# Substitutions in a minibinder designed against a putative 3-demethylubiquinone-9 3-methyltransferase

The target was a putative 3-demethylubiquinone-9 3-methyltransferase (glyoxalase superfamily) from Hyphomicrobiales.

Target sequence: MPKPTPCLWFNHDAEAAARFYCSIFEDGEMLHPKEPKPEGGHSPVMVRWRMNGQDVLGLNGGPKFPQNESFSFFIEVQDQEELDHYWNALLADGGQESMCGWLKDRYGVSWQVIPKQLGGLVGNENPVIAKAATEAMFKMRKIIIADLEAAAANAQ

Starting binder sequence: DDDRRRKRRRKRRRRERALLLFQAFQRQMMQVMRQLQEAADDDDDDDDEKREKKIDKIIEEMTDEFLELLFQDDDDDDDDDDDDQ

Computed backbone of the complex, before any changes:
């Protein structure tokens, strides 16, 4: 059965991007090419890697289709330690923070790093809590769970 | 028991609605910040306070819209509980 696999367009650095992601995700694995090219060799047109059980293709297709926010990887994290780990790792060496848990990495790929606690705060049945958490979340770049919880607590 | 079951369904629907609204409003917030950066290129200079006030006003308006949609009553869901039996 065919399994849909994301294929990301890169200008020319798909292999570097793939190896970057494989260094971040615990079970990251290059599937093609497994070995870095020899010095002076040509970059492959197509790259394939796996990260946390997700295969991804990268296409070195030139500058015509730059990455944008119409596609993002979504990571649900369990706590602030895990959130900080992926947030900082994905931003390394030229990434850019966006708003509300979004970032764009140094290769232009978009990510959401979102804590599991968010839905219970911004979707709280108490509208005073939901308002305070939602307002605080809209002011954030990296999501800080303790600050959402403090905003909720101080609003009561 | 029927009251408890209705409360759990409302809570689940509200949380699901909140997650969907969150996705939509994240994108809106990113667009707003982009537009404010472009407007700073047109404005000369002295208005970091004006920019912060614009951002604060926009966040307040987005939060109010988010909450309106989140807590929107749906009387059809209450009637549907009787029909699902």
């Amino acid at each position: 059965m065919p399994k849909p696999t994301p294929c990301l367009w890169f200008n020319h650095d798909a292999e570097a991007a793939a190896r970057f992601y494989c260094s971040i995700f615990e079970d990251g694995e290059m599937l093609h090419p497994k070995e870095p090219k020899p010095e002076g060799g040509h970059s492959p047109v197509m790259v394939r890697w796996r990260m946390n059980g997700q295969d991804v293709l990268g296409l070195n297709g030139g500058p015509k289709f730059p990455q944008n926010e119409s596609f993002s990887f979504f990571i649900e994290v369990q706590d602030q330690e895990e959130l900080d780990h992926y947030w900082n790792a994905l931003l390394a060496d030229g990434g850019q923070e966006s708003m509300c848990g979004w970032l764009k990495d140094r290769y232009g790929v978009s990510w959401q790093v979102i804590p599991k606690q968010l839905g219970g705060l911004v979707g709280n049945e108490n509208p005073v809590i939901a308002k305070a958490a939602t307002e605080a979340m809209f002011k954030m770049r990296k999501i800080i769970i303790a600050d959402l919880e403090a905003a909720a607590a101080n609003a009561q | 028991d029927d009251d408890r079951r209705r409360k759990r369904r409302r809570k689940r629907r509200r949380r699901e609605r909140a997650l969907l609204l969150f996705q939509a409003f994240q994108r809106q917030m990113m667009q707003v910040m982009r537009q404010l950066q472009e407007a700073a290129d047109d404005d000369d200079d002295d208005d970091d306070e004006k920019r912060e006030k614009k951002i604060d006003k926009i966040i307040e308006e987005m939060t109010d819209e988010f909450l309106e949609l989140l807590f929107q009553d749906d009387d059809d869901d209450d009637d549907d509980d009787d029909d699902d039996q």

All structures and binding changes were computed, not measured, and reflect how a predictive model rated each variant's interface.

## Q26W

Q26W was strongly disfavored by the calculation. Gln26, in the binder's first helix, had hydrogen-bonded to target Trp102, Gln112 and the Cys100 backbone. The mutant could not be placed reliably on the target, suggesting that an indole was too bulky for this polar site.

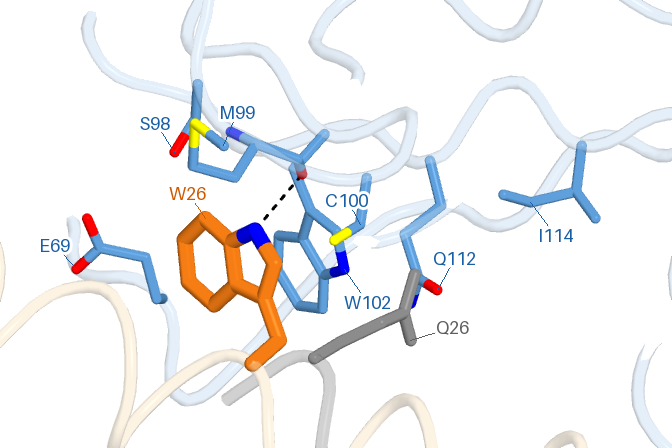
Q26W near target Cys100, Trp102 and Gln112, with the old side chain in gray, the new one in orange and target residues in blue. These views use one predicted model apiece and draw its polar contacts as dashes; some don't hold up in repeat predictions, and the text doesn't count them.

## R15E

The calculation favored R15E. In the first helix, Arg15 had only grazed target Gly119, Gly120 and Gly123, whereas Glu15 settled against Gly119 and Gly120. Binder Leu19 also gained contact with target Leu118. The shorter side chain may have fitted better over this glycine-rich helix. This mutant became the parent sequence.

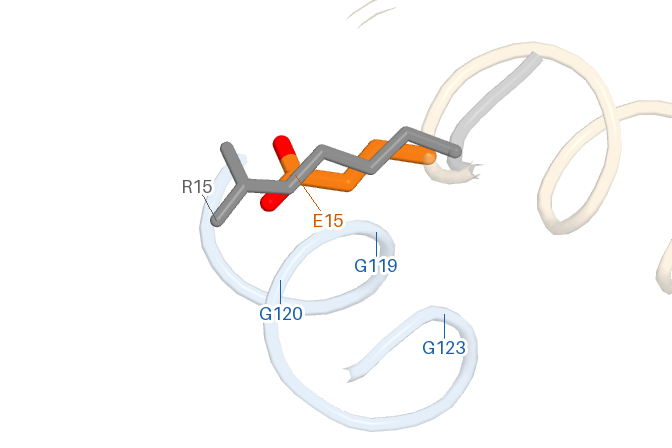
R15E beside target Gly119, Gly120 and Gly123.

## F71L

F71L was disfavored. Phe71, in the second helix, had covered target Glu125, Pro127 and Ala130, but leucine made no persistent contact, probably lacking the ring's reach. Several first-helix contacts also shifted, with binder Gln26 losing its hydrogen bond to target Gln112.

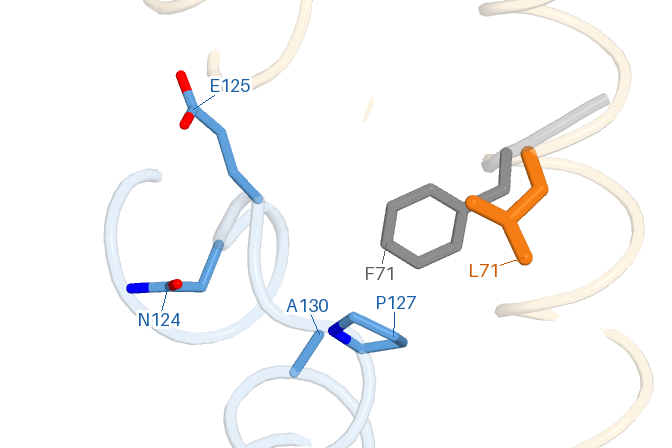
F71L with target Glu125, Pro127 and Ala130.

## L70N

The L70N mutant fared far worse than the parent sequence. Leu70 of the second helix had rested on target Gly123, while asparagine merely brushed Val122 and Gly123. Binder Arg14, Leu19 and Phe22 also lost contacts. A polar amide was probably a poor replacement for a nonpolar group beside this surface.

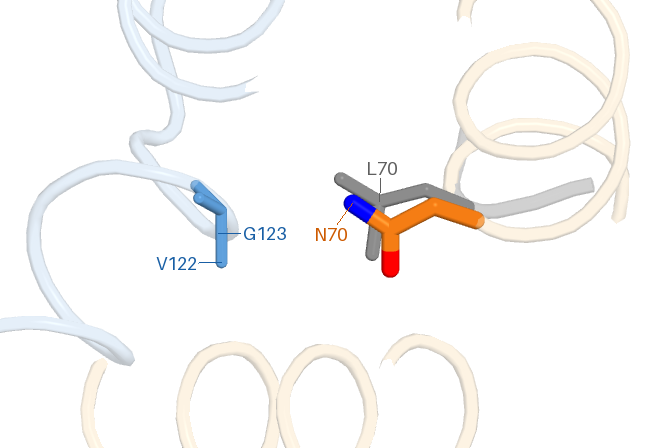
L70N next to target Val122 and Gly123.

## R27Y

R27Y was disfavored by the calculation. Arg27, in the first helix, had only skimmed target Trp102, and tyrosine found no lasting partner. The losses lay elsewhere and may explain the result: the hydrogen bond from binder Gln26 to target Gln112, and the salt bridge from binder Arg34 to target Glu69.

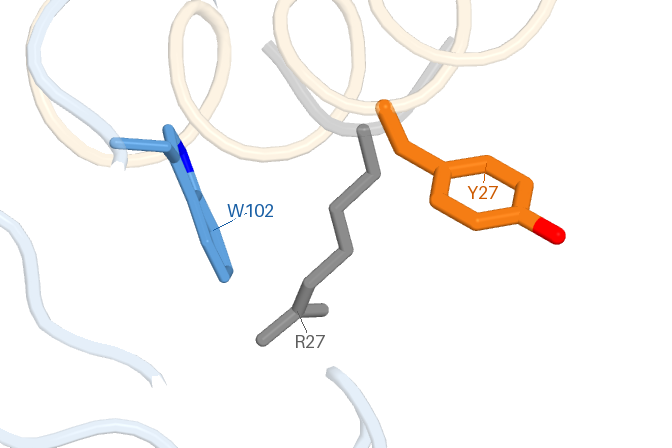
R27Y near target Trp102.

## L19P

The calculation weighed heavily against L19P. Leu19 had lain against target Leu118 and Gly119, and the mutant yielded no dependable binding arrangement. Proline lacks a backbone amide hydrogen and probably distorted the first helix, besides removing the leucine's contacts.

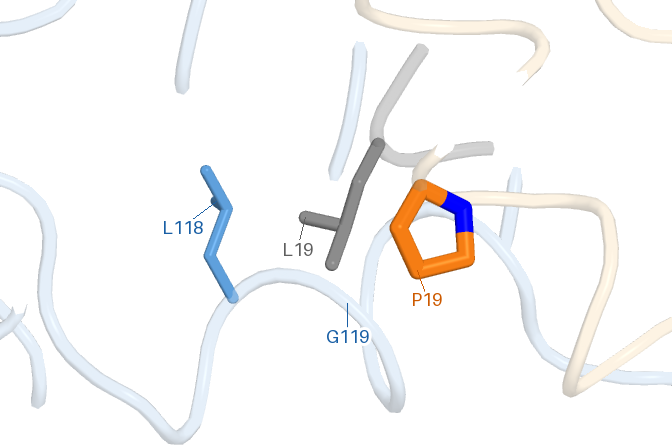
L19P with target Leu118 and Gly119.

## F22M

F22M was favored. Phe22, in the first helix, had contacted target Cys100, Ile114, Leu118 and Met137; methionine instead met Val122, Met137 and Phe138. Binder Gln23 gained a hydrogen bond to target Gln112, and binder Arg27 engaged Trp102 and the Glu69 backbone. Meanwhile, binder Gln26 gave up its bonds to Cys100 and Gln112, and binder Leu70 left Gly123.

A flexible side chain may have let the helix settle better into this hydrophobic patch. The substitution was carried forward.

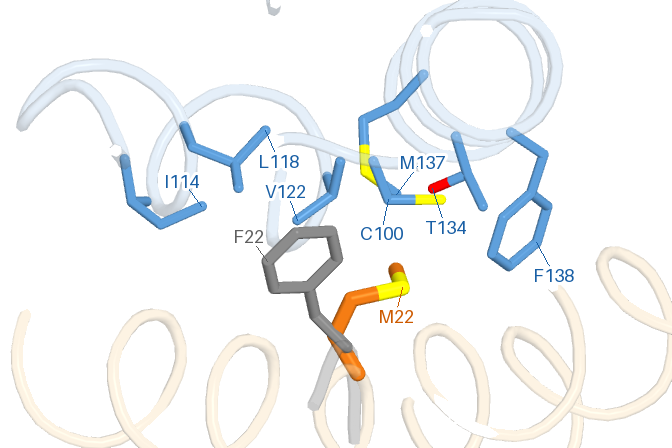
F22M among target Cys100, Ile114, Leu118, Val122, Met137 and Phe138.

## Q26S + M30I + L36I

The calculation favored Q26S + M30I + L36I, all in the first helix. The smaller Ser26 kept glutamine's contact with target Cys100 and its hydrogen bond to Trp102. Ile30 retained methionine's contacts with target Ser98 and Trp102 but exchanged Met99 for Glu69. Neither residue at binder position 36 engaged the target consistently, and a salt bridge between binder Asp64 and target Lys131 disappeared.

Compact side chains may have suited the surface around Trp102, although no single substitution could be credited. The triple mutant became the parent sequence.

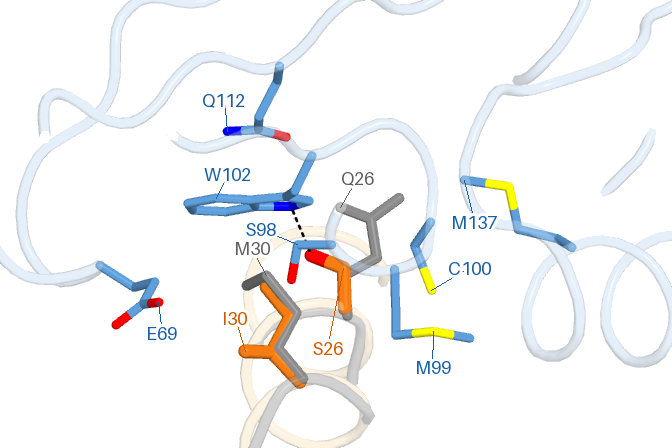
Q26S and M30I near target Glu69, Ser98, Met99, Cys100 and Trp102.

## F66Y

F66Y was essentially neutral and was not retained. In the second helix, tyrosine preserved the phenylalanine's contacts with target Val122 and Thr134 and added a hydrogen bond to the Val122 backbone. That bond brought no evident gain in predicted binding.

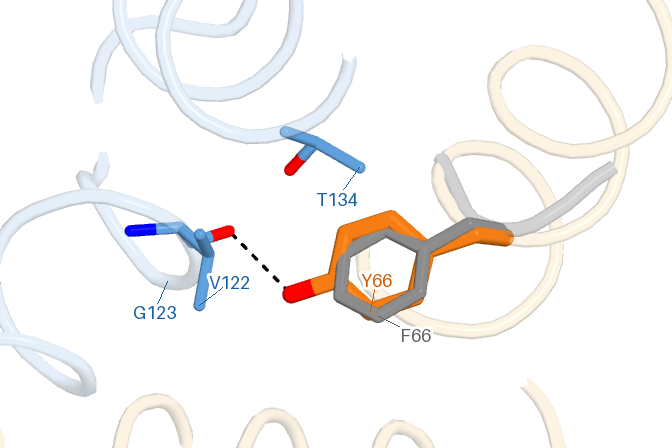
F66Y beside target Val122, Gly123 and Thr134.

## E15F + L19Y + R27L

The E15F + L19Y + R27L mutant was disfavored. Relative to Glu15, Phe15 shifted from target Gly119 toward Gly123. Tyr19 gave up target Leu118 but reached Phe74 and hydrogen-bonded to Glu76. Leu27 stayed against target Glu69 and Trp102, without arginine's backbone hydrogen bond.

Some nonpolar contacts formed elsewhere, but binder Ala18 lost Val122, Met22 lost Phe138, and Ser26 lost its bond to Trp102. The two added rings may have displaced the helix, though the individual effects were not separated.

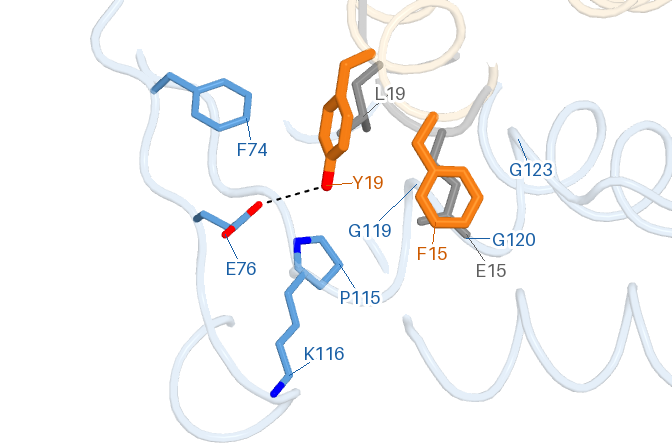
L19Y and E15F near target Phe74, Glu76, Gly119, Gly120 and Gly123.

## F25Y

The calculation was indifferent to F25Y, and the parent sequence was kept. Either ring at this first-helix position lay against target Phe138, and the hydroxyl found no target partner.

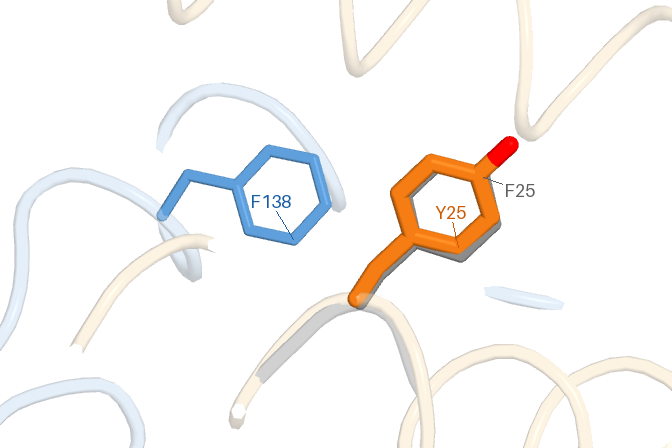
F25Y against target Phe138.

## R14K + E15Q + F66M

R14K + E15Q + F66M made little difference and was not adopted. Arg14 had hydrogen-bonded to the target Gly123 backbone and touched Asn124 and Glu125; lysine kept only a contact with Gly123. Gln15 matched glutamate's contacts, and Met66 held target Thr134 but lost Val122.

New contacts may have compensated: binder Lys11 met Glu125, Leu67 met Thr134, and Asp64 regained its salt bridge with Lys131. In this combination, a negative charge at position 15 was dispensable.

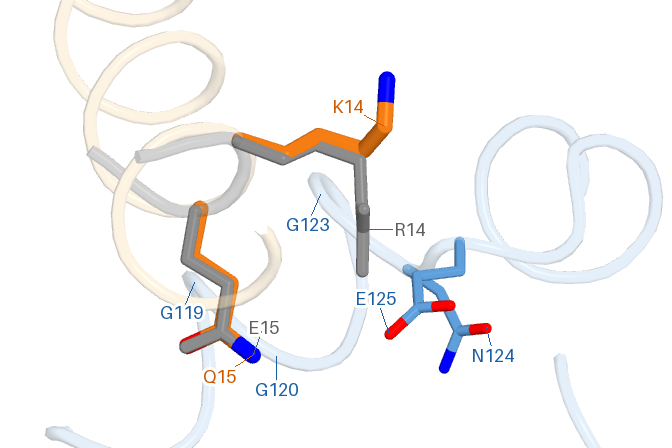
R14K and E15Q along target Gly119, Gly120, Gly123, Asn124 and Glu125.

## T63H

T63H was sharply disfavored by the calculation. Histidine kept the contacts of this second-helix threonine with target Lys131, Thr134, Glu135 and Phe138, and added a hydrogen bond to the Lys131 backbone. However, binder Ile59 lost Glu135 and Lys139, and binder Met22 lost Val122. The larger ring may have wedged the binder away from the target helix.

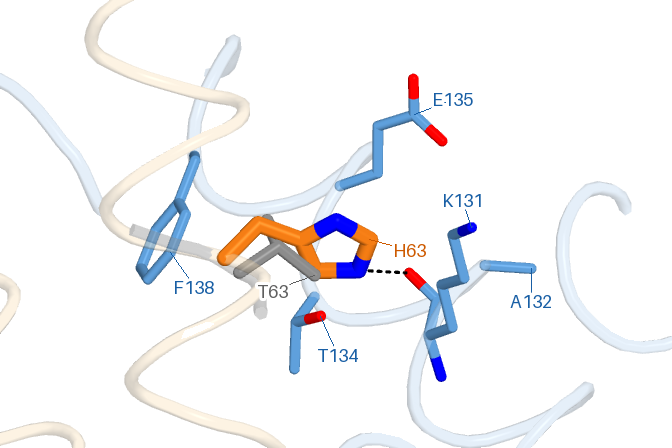
T63H among target Lys131, Thr134, Glu135 and Phe138.

## M62L

M62L left the prediction about unchanged and was not kept. Like methionine, leucine offered a nonpolar surface from the second helix to target Phe138. Binder Ser26 sat less closely against target Trp102, at no apparent cost.

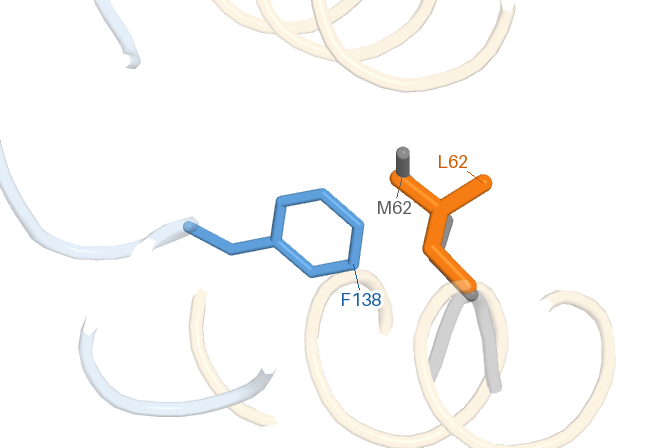
M62L next to target Phe138.

## M22L + Q23A + R34K

The calculation disfavored M22L + Q23A + R34K. Leu22 kept methionine's partners and added target Leu118. Lys34, like arginine, formed a salt bridge with target Glu69 while lying near the positively charged Lys104. Ala23 could not make glutamine's hydrogen bond to target Gln112, and binder Ser26 lost its bond to Trp102. These polar losses offered a plausible explanation, but no substitution was tested alone.

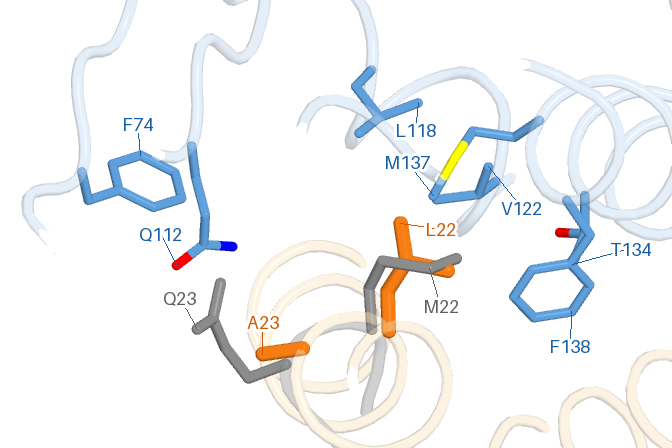
M22L and Q23A near target Gln112, Leu118, Val122, Met137 and Phe138.

## Final design

The best design combined R15E + F22M + Q26S + M30I + L36I. The calculation strongly favored it over the starting binder and predicted its interface with confidence.

Final binder sequence: DDDRRRKRRRKRRREERALLLMQAFSRQMIQVMRQIQEAADDDDDDDDEKREKKIDKIIEEMTDEFLELLFQDDDDDDDDDDDDQ

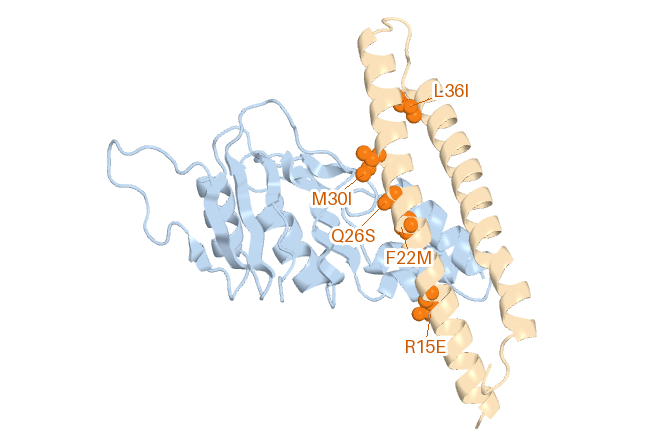
The final complex, with the target in pale blue, the binder in pale orange and side chains that differ from the start as orange spheres.

## What the predictions favored

The predictions favored two binder helices presenting mostly nonpolar side chains. Binder Ala18, Leu19, Met22, Phe25, Ile59, Met62, Phe66 and Leu67 covered the target helices around Leu118, Val122, Thr134 and Phe138. Flexible methionine was preferred to phenylalanine at position 22, while positions 25 and 66 accepted either phenylalanine or tyrosine, and position 62 accepted leucine. Position 63 was better served by compact threonine, position 70 by nonpolar leucine and position 71 by an aromatic ring. Beside the target's glycine-rich helix, glutamate was preferred to arginine at binder position 15.

Around target Met99 and Trp102, the favored design paired a small polar residue at binder position 26 with nonpolar Met29, Ile30 and Met33. Binder Gln23, Arg27 and Arg34 supplied polar links to target Gln112 and Glu69.

The predictions argued against proline at position 19, bulky rings at 26 and 63, tyrosine at 27, asparagine at 70 and leucine at 71. An added hydrogen bond did not by itself improve predicted binding, and disfavored mutants often lost contacts well beyond the substituted position.